Researcher: The target is an Fe2OG dioxygenase domain-containing protein from Pseudomonadota.

Target sequence: MSENETKKDVPLTSIKQLENIRLNKNFCSIVHTDILSTKQCEAINKEIVPELWSDVSTKDTNIIKNIQRQPLPMNTDGWPLTYFLAGLKEADSEKFKFDLRGFMDNDAPTLWQFPKGSSYDWHVDIGNNFPTRKLSFIVQLSDPKDYEGGDVEFLNSKTDKESLRQQGKLIIFPSFITHRMSKVTKGVRHAIVGWVHGPTFF

Starting minibinder: MTLKERLEKKIKIIEKLAEKVEKKHGETKVTRAAKYKPGLMENILGSKAYELTPKETLEEFDKFFDKAIKVLKKDLKKPK

Here is the predicted structure of the unmutated complex.
């Protein structure tokens, strides 16, 4: 066996050697689109069972303050999750081009509550606990007039906060993007929060 | 009792309670929500995925199951 076939020097990579790789200059994008009507959001909100709110558990308890979640209500045909899949696939084909495999039973999308005083400090969604997370998504369920604060913010990114607050907005971003929710100072915010999974980034 | 054995026990309790509530009152948003996480956990418990599920996530399921049992028992007591 020749030395070229079994043992090679690792050369400095020139730009010409990169010509045949896939390049995506948009993979750090934050995408948003209207996915639910206000009537659909209110229909989902009516399915909330107040006794079933459960505190959101994370490994780093210092970054979450007073946030709860419960099961996402769905029709027998899978709505509203089927709507979200369409928006997520469209955003992926246009911007991210990740290897997406779907939702996972141990990390299924859920309905979240953010009462007055709640906050979620700067974090990323991907980590050793959930190394398969690829895309994070949020669906705004509350009328933006029903709460103050509670803005989703992205580190070193310009976003239109008013657009992101709109009831029925689907917000999509790579799970490695640093983000937070500012403190809710009045009222209660509700949103759907979920992740699309696939092979780990390597 | 291990966490896995506790989860398995609570799943069976929830399934039995939800069935009784549904026979008495029909399907409700409570019975749908209370059965959601037991259904997901049943898939996990029978597979390697249980060992891959973070401990914090399993503990959140465990606490949710206690809430679900409590609400289902309350609803079962309501008159038809």
């Amino acid at each position: 066996m020749s030395e070229n076939e079994t043992k090679k020097d690792v050369p400095l990579t020139s730009i010409k050697q990169l010509e045949n790789i896939r390049l995506n200059k948009n993979f750090c994008s934050i995408v948003h689109t209207d996915i639910l009507s206000t009537k659909q959001c209110e229909a989902i909100n009516k399915e909330i069972v107040p006794e079933l709110w459960s505190d959101v558990s994370t490994k780093d308890t210092n970054i979450i303050k007073n946030i709860q979640r419960q099961p996402l209500p769905m029709n027998t045909d899978g709505w509203p999750l089927t709507y979200f899949l369409a928006g997520l696939k469209e955003a992926d084909s246009e911007k991210f081009k990740f290897d997406l495999r779907g939702f996972m039973d141990n990390d299924a999308p859920t309905l979240w509550q953010f009462p007055k005083g709640s906050s979620y400090d700067w974090h990323v969604d991907i980590g050793n606990n959930f190394p398969t997370r690829k895309l994070s998504f949020i669906v705004q369920l509350s009328d933006p007039k029903d709460y103050e604060g509670g803005d989703v913010e992205f580190l070193n990114s310009k976003t239109d906060k008013e657009s992101l607050r709109q009831q029925g907005k689907l917000i999509i971003f790579p799970s490695f993007i640093t983000h937070r929710m500012s403190k809710v100072t009045k009222g209660v915010r509700h949103a759907i929060v979920g992740w699309v999974h696939g092979p780990t980034f390597f | 009792m291990t966490l896995k054995e506790r989860l398995e026990k609570k799943i069976k309790i929830i399934e039995k309670l939800a069935e009784k509530v549904e026979k008495k009152h029909g399907e409700t948003k409570v019975t749908r929500a209370a059965k959601y996480k037991p259904g997901l956990m049943e898939n996990i418990l029978g597979s390697k995925a249980y060992e891959l599920t973070p401990k914090e996530t399993l503990e959140e399921f465990d606490k949710f199951f206690d809430k679900a049992i409590k609400v289902l028992k309350k609803d079962l007591k309501k008159p038809k």

Modeller: All structures and outcomes here come from computation, with no affinity measured.

Researcher: What does N43E+P54L+K74E do?

Modeller: It is a large predicted loss, with no reliable pose. Originally, binder Asn43 hydrogen-bonds to target Asp105, binder Pro54 rests against target Asn129 and Phe130, and binder Lys74 grazes target Glu51. Both new glutamates could face like charges.

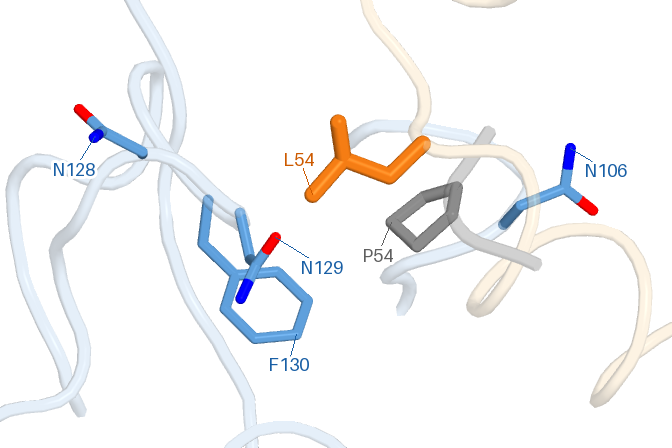
P54L near target Asn129 and Phe130, with old side chain gray, new orange and target residues blue. These views use one predicted model apiece and draw its polar contacts as dashes; the discussion ignores those that don't recur across predictions.

Researcher: And A33K+A34V?

Modeller: This ranks far worse, and its placement is uncertain. Both binder alanines sit in helix 2, just brushing target Leu52, so either larger side chain might crowd the interface.

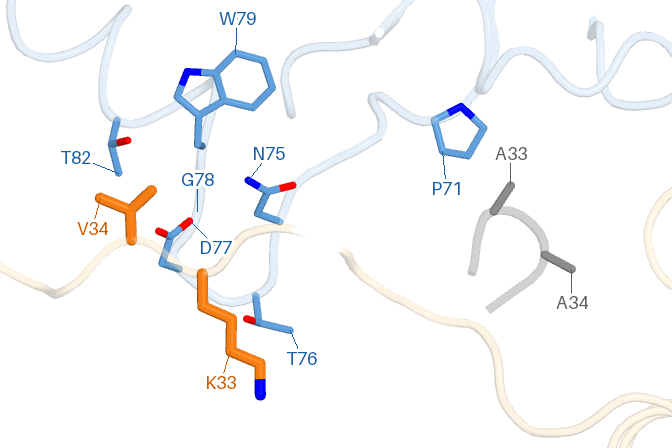
A33K+A34V overlaid on the baseline pose, near target Pro71 and Trp79.

Researcher: What about P54T+K67F?

Modeller: It is a much poorer predicted binder, without a convincing pose. The binder gives up its loop proline, along with Lys67 in helix 4, whose hydrogen bond to the target's Trp53 backbone a phenylalanine side chain cannot make.

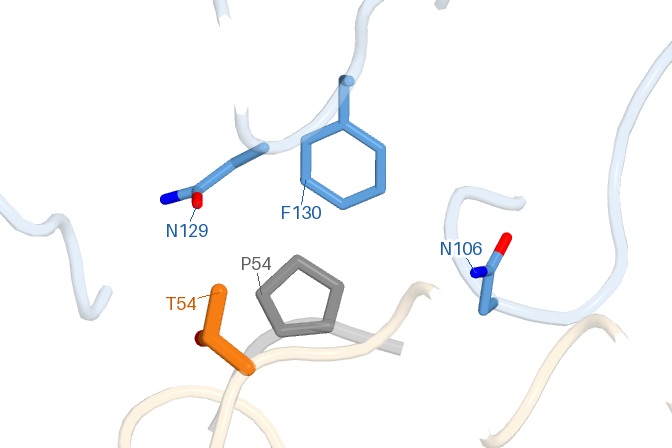
P54T overlaid on the baseline pose, near target Asn129 and Phe130.

Researcher: How does A33K+A49L fare?

Modeller: It is predicted to improve binding and becomes the baseline. Where alanine hardly reached the target, binder Lys33 hydrogen-bonds to Gln70 and the backbones of Glu47 and Pro71. Lysine's amine suits backbone carbonyls, and its long stem lies against target Val49 and Pro71. In helix 3, binder Leu49 gains a hydrophobic contact with target Met104. The pose shifts, giving up contacts with target Asp105. The earlier A33K mutant may therefore have suffered from A34V, or from lacking A49L.

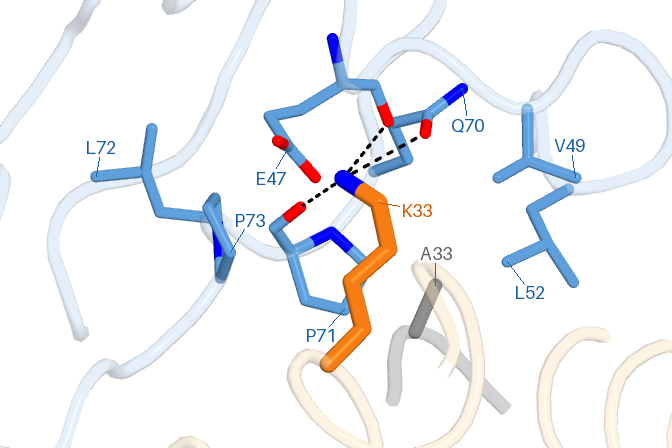
A33K among target Glu47, Val49, Gln70 and Pro71.

Researcher: What happens with L52N+E56K?

Modeller: That is expected to hurt. Binder Leu52 lies against target Pro131, a contact the polar asparagine loses. Binder Glu56 runs along target Ser57, Thr58 and Lys59, whereas lysine only skims Ser57, perhaps repelled by Lys59.

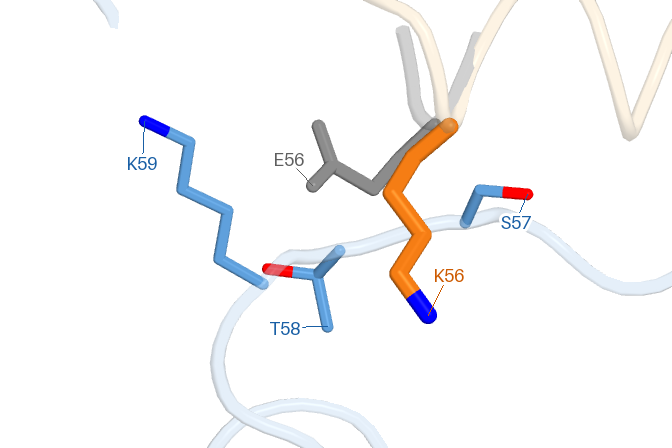
E56K beside target Ser57, Thr58 and Lys59.

Researcher: And M41I+E56D?

Modeller: The pair ranks worse. Binder Met41 nestles against target Arg101, Phe103, Met104 and His197, while the shorter, branched isoleucine meets Leu81 instead. Binder Asp56 still reaches target Lys59 and forms a backbone hydrogen bond with Ser57, so losing methionine is the likelier cause.

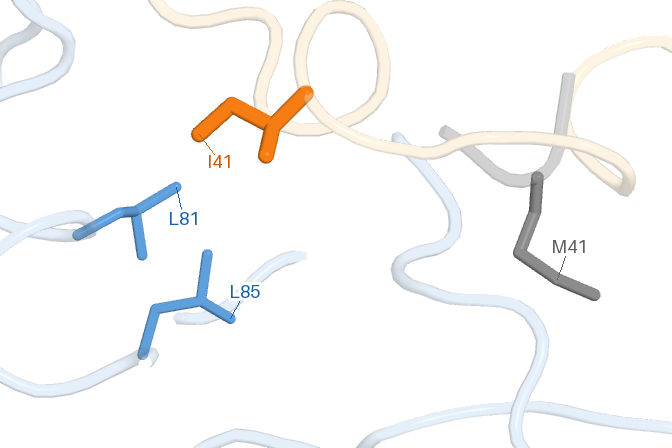
M41I near target Leu81 and Leu85, with the old binder overlaid on the new pose.

Researcher: What of K29V+M41F+Y50L?

Modeller: A large predicted loss, with no dependable pose. Valine cannot reproduce the hydrogen bond from binder Lys29 to the target's Lys46 backbone, and a rigid ring may fit poorly in place of binder Met41. Binder Tyr50 has no lasting target contact to lose.

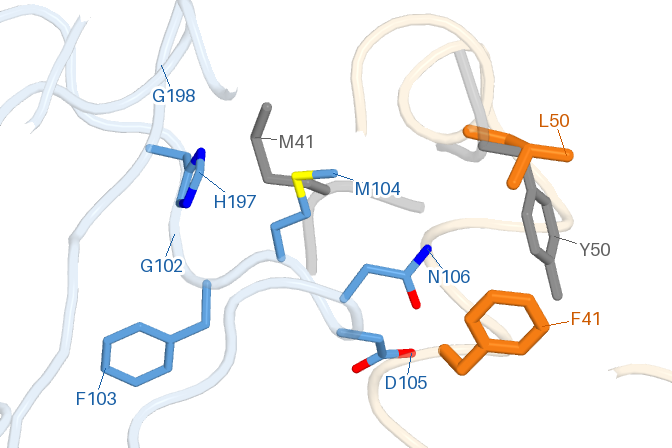
M41F+Y50L overlaid on the baseline pose, near target Phe103, Met104 and His197.

Researcher: How about V30T+L40F?

Modeller: Predicted binding is essentially unchanged, and the baseline stays. Binder Thr30 loosens valine's hold on target Val49 and Leu52. Binder Phe40 leans on target Asp105, where leucine had a backbone hydrogen bond with Phe103. Gains and losses may cancel.

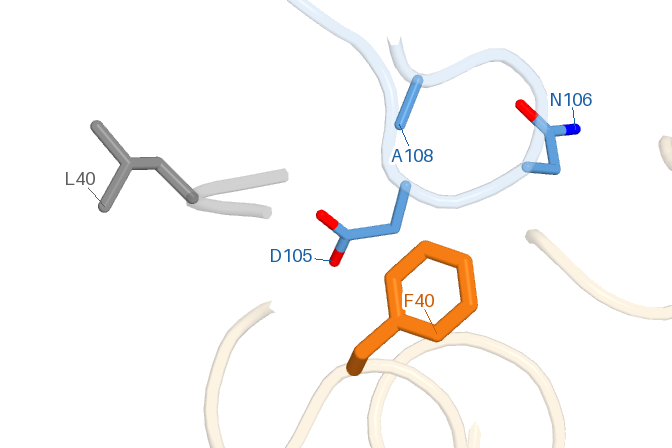
L40F near target Asp105 and Asn106, with the old binder overlaid on the new pose.

Researcher: And R32K+F64V?

Modeller: It ranks far worse, and no clear pose emerges. Binder Arg32 forms a salt bridge with target Glu47, which lysine might make less well despite its matching charge. In helix 4, binder Phe64 covers target Leu52, Ser54 and Pro71, probably too broad a patch for valine.

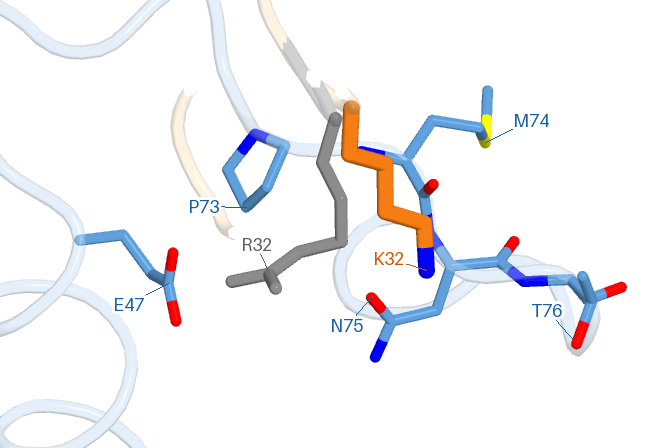
R32K overlaid on the baseline pose, near target Glu47, Pro73 and Met74.

Researcher: What does K37H+L52K+E56D do?

Modeller: It is a better predicted binder, and all three mutations carry forward. Binder Lys37 only grazed the target, but histidine sets its ring against target Pro71. Binder Lys52 gives up leucine's contact with target Pro131, and binder Asp56 again engages target Ser57 and Lys59. The pose shifts, returning binder Leu40 to target Asp105. Histidine's packing is a plausible contributor, though it is not isolated.

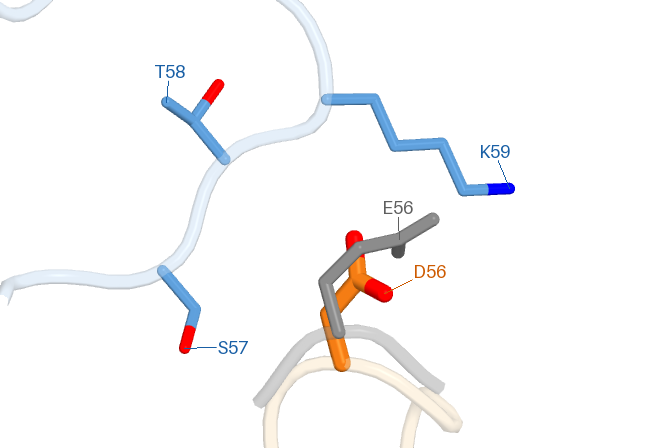
E56D beside target Ser57, Thr58 and Lys59.

Researcher: What about L40R+N43F+F64M?

Modeller: This is predicted to impair binding, even though binder Arg40 adds a salt bridge to target Asp105. Binder Phe43 loses asparagine's hydrogen bond to that aspartate, and binder Met64 keeps target Pro71 but releases Leu52. Those losses may outweigh the new charge pair.

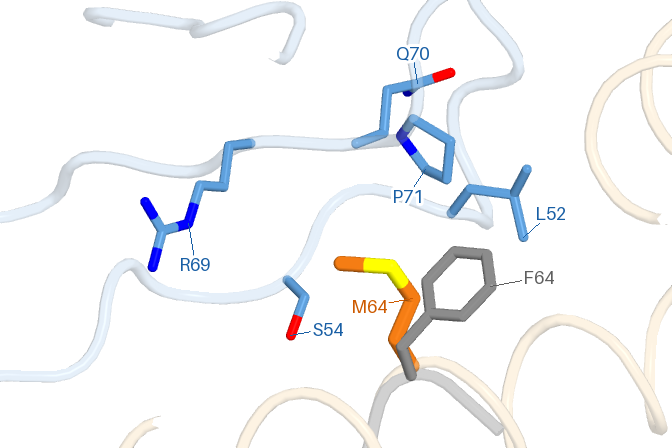
F64M near target Leu52 and Pro71.

Researcher: And I44V+L45I?

Modeller: It ranks worse. Binder Val44 sits against target Asp105 and Asn106 just as isoleucine does, and binder position 45 makes no steady target contact either way. A few contacts fade elsewhere, but the local ones leave the result unexplained.

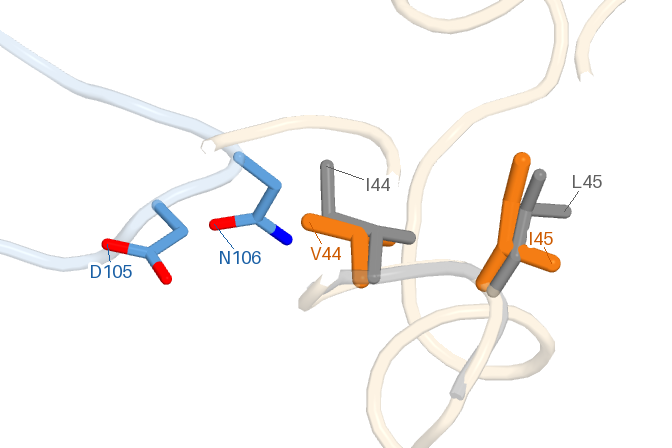
I44V+L45I near target Asp105 and Asn106.

Researcher: How does T53V+F64L fare?

Modeller: It is expected to hurt badly, and the pose is unresolved. Valine resembles the binder's loop residue Thr53 in shape but lacks a hydroxyl to bond with target Asn106. Leucine also offers target Leu52 and Pro71 less surface than binder Phe64.

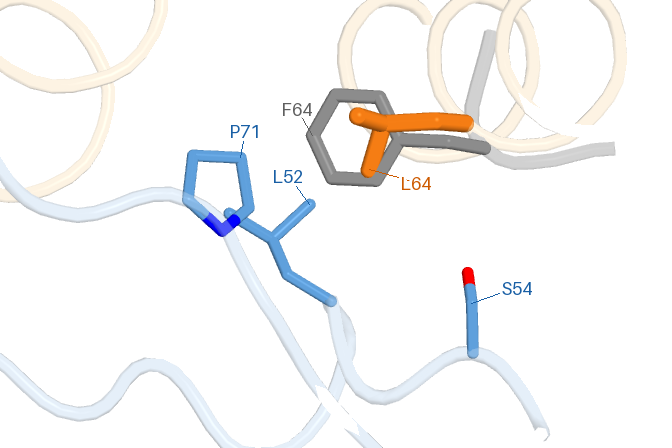
F64L near target Leu52, Ser54 and Pro71.

Researcher: What happens with K33W+N43Y?

Modeller: This mutant is a far poorer predicted binder. Binder Trp33 still touches target Pro71 but loses all of lysine's hydrogen bonds. Binder Tyr43 scarcely reaches target Asp105, to which asparagine was bonded. Bulk seems a poor substitute for well-placed polar groups.

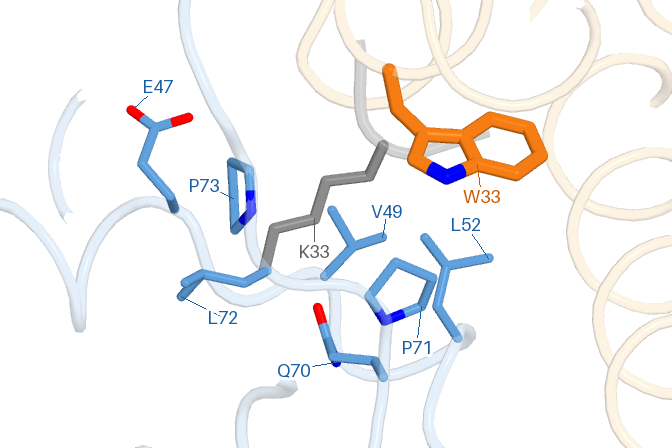
K33W among target Glu47, Gln70 and Pro71.

Researcher: And P38A+I44V?

Modeller: A predicted gain, making this the baseline. Neither proline nor alanine at binder position 38 holds a target contact, and binder Val44 keeps target Asp105 and Asn106. Elsewhere, binder Lys33 gains target Leu52, and binder Lys67 regains its bond to the target's Trp53 backbone. Since I44V also appeared in a losing mutant, removing a proline from helix 2 may be what helps, as alanine suits helices better.

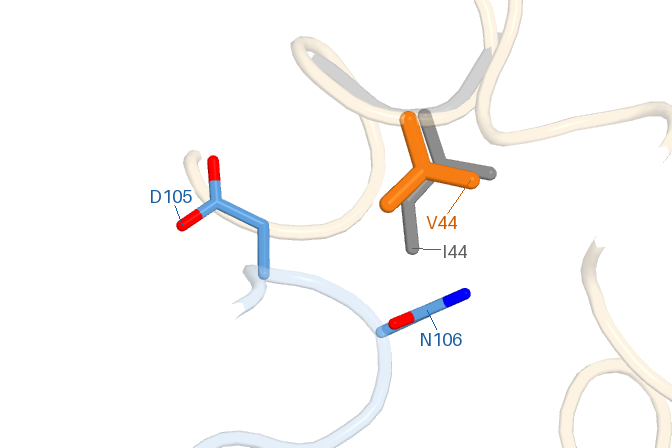
I44V beside target Asp105 and Asn106.

Researcher: What of K29S+F64L?

Modeller: It ranks much worse, with no trustworthy pose. Serine is probably too short to follow binder Lys29 past target Glu47 and Val49 to the Lys46 backbone, and the binder again loses its Phe64 ring.

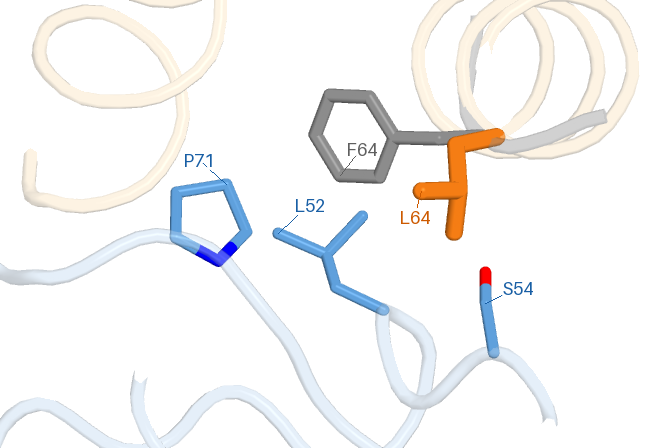
F64L overlaid on the baseline pose, near target Leu52 and Pro71.

Researcher: How about P54F+F64E?

Modeller: The predicted loss is large, and the binder cannot be placed reliably. Binder Glu64 would bring charge to the hydrophobic target residues Leu52 and Pro71. Replacing binder Pro54 may disturb the loop facing target Asn129 and Phe130.

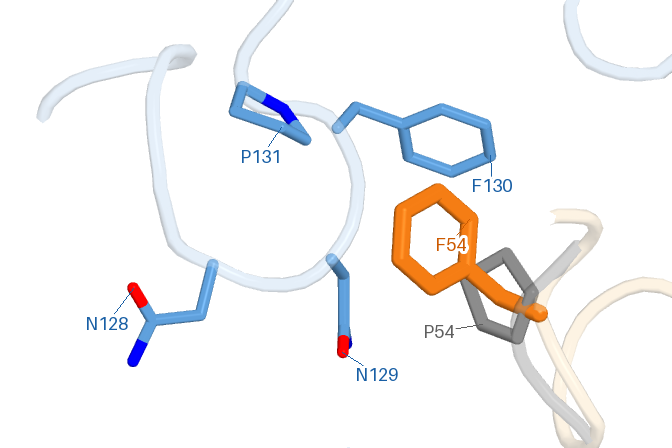
P54F overlaid on the baseline pose, near target Asn129 and Phe130.

Researcher: And K33M+K67F?

Modeller: It is predicted to impair binding severely, leaving the pose undetermined. Both replacements lack lysine's amine, which likely matters for binder Lys33's bonds to target Glu47, Gln70 and Pro71, and for binder Lys67's bond to target Trp53.

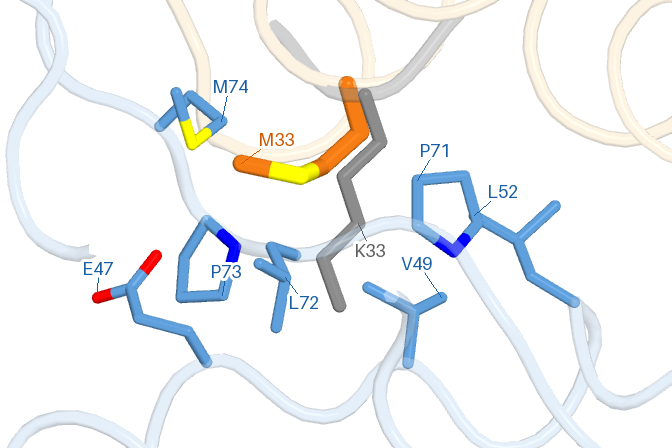
K33M overlaid on the baseline pose, near target Glu47, Leu52 and Pro71.

Researcher: Which design is best overall?

Modeller: The one carrying A33K+K37H+P38A+I44V+A49L+L52K+E56D. It ranks far better than the start, with a confidently predicted interface.

Final sequence: MTLKERLEKKIKIIEKLAEKVEKKHGETKVTRKAKYHAGLMENVLGSKLYEKTPKDTLEEFDKFFDKAIKVLKKDLKKPK

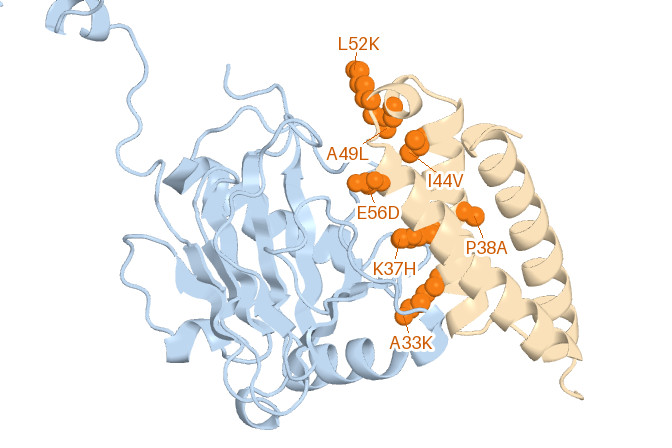
The final complex, target pale blue and binder pale orange, with side chains changed from the start as orange spheres.

Researcher: What does this target want from a binder?

Modeller: The predictions favor long, basic binder side chains: Lys29, Lys33 and Lys67 for the target's backbone, and Arg32 and the acidic Glu60 for salt bridges with target Glu47 and Arg69, respectively. They favor binder rings, His37 and Phe64, against target Pro71, with Phe64 also covering target Leu52. Small polar binder residues, Asn43 and Thr53, suit target Asp105 and Asn106, while binder Pro54 fits against target Asn129 and Phe130.

They disfavor stripping the amines from those lysines, putting aromatics at binder position 43, or replacing binder Met41, Pro54 or Phe64. Proline at binder position 38 also seems best avoided. Because the mutations always come in groups, each single-position preference remains an inference.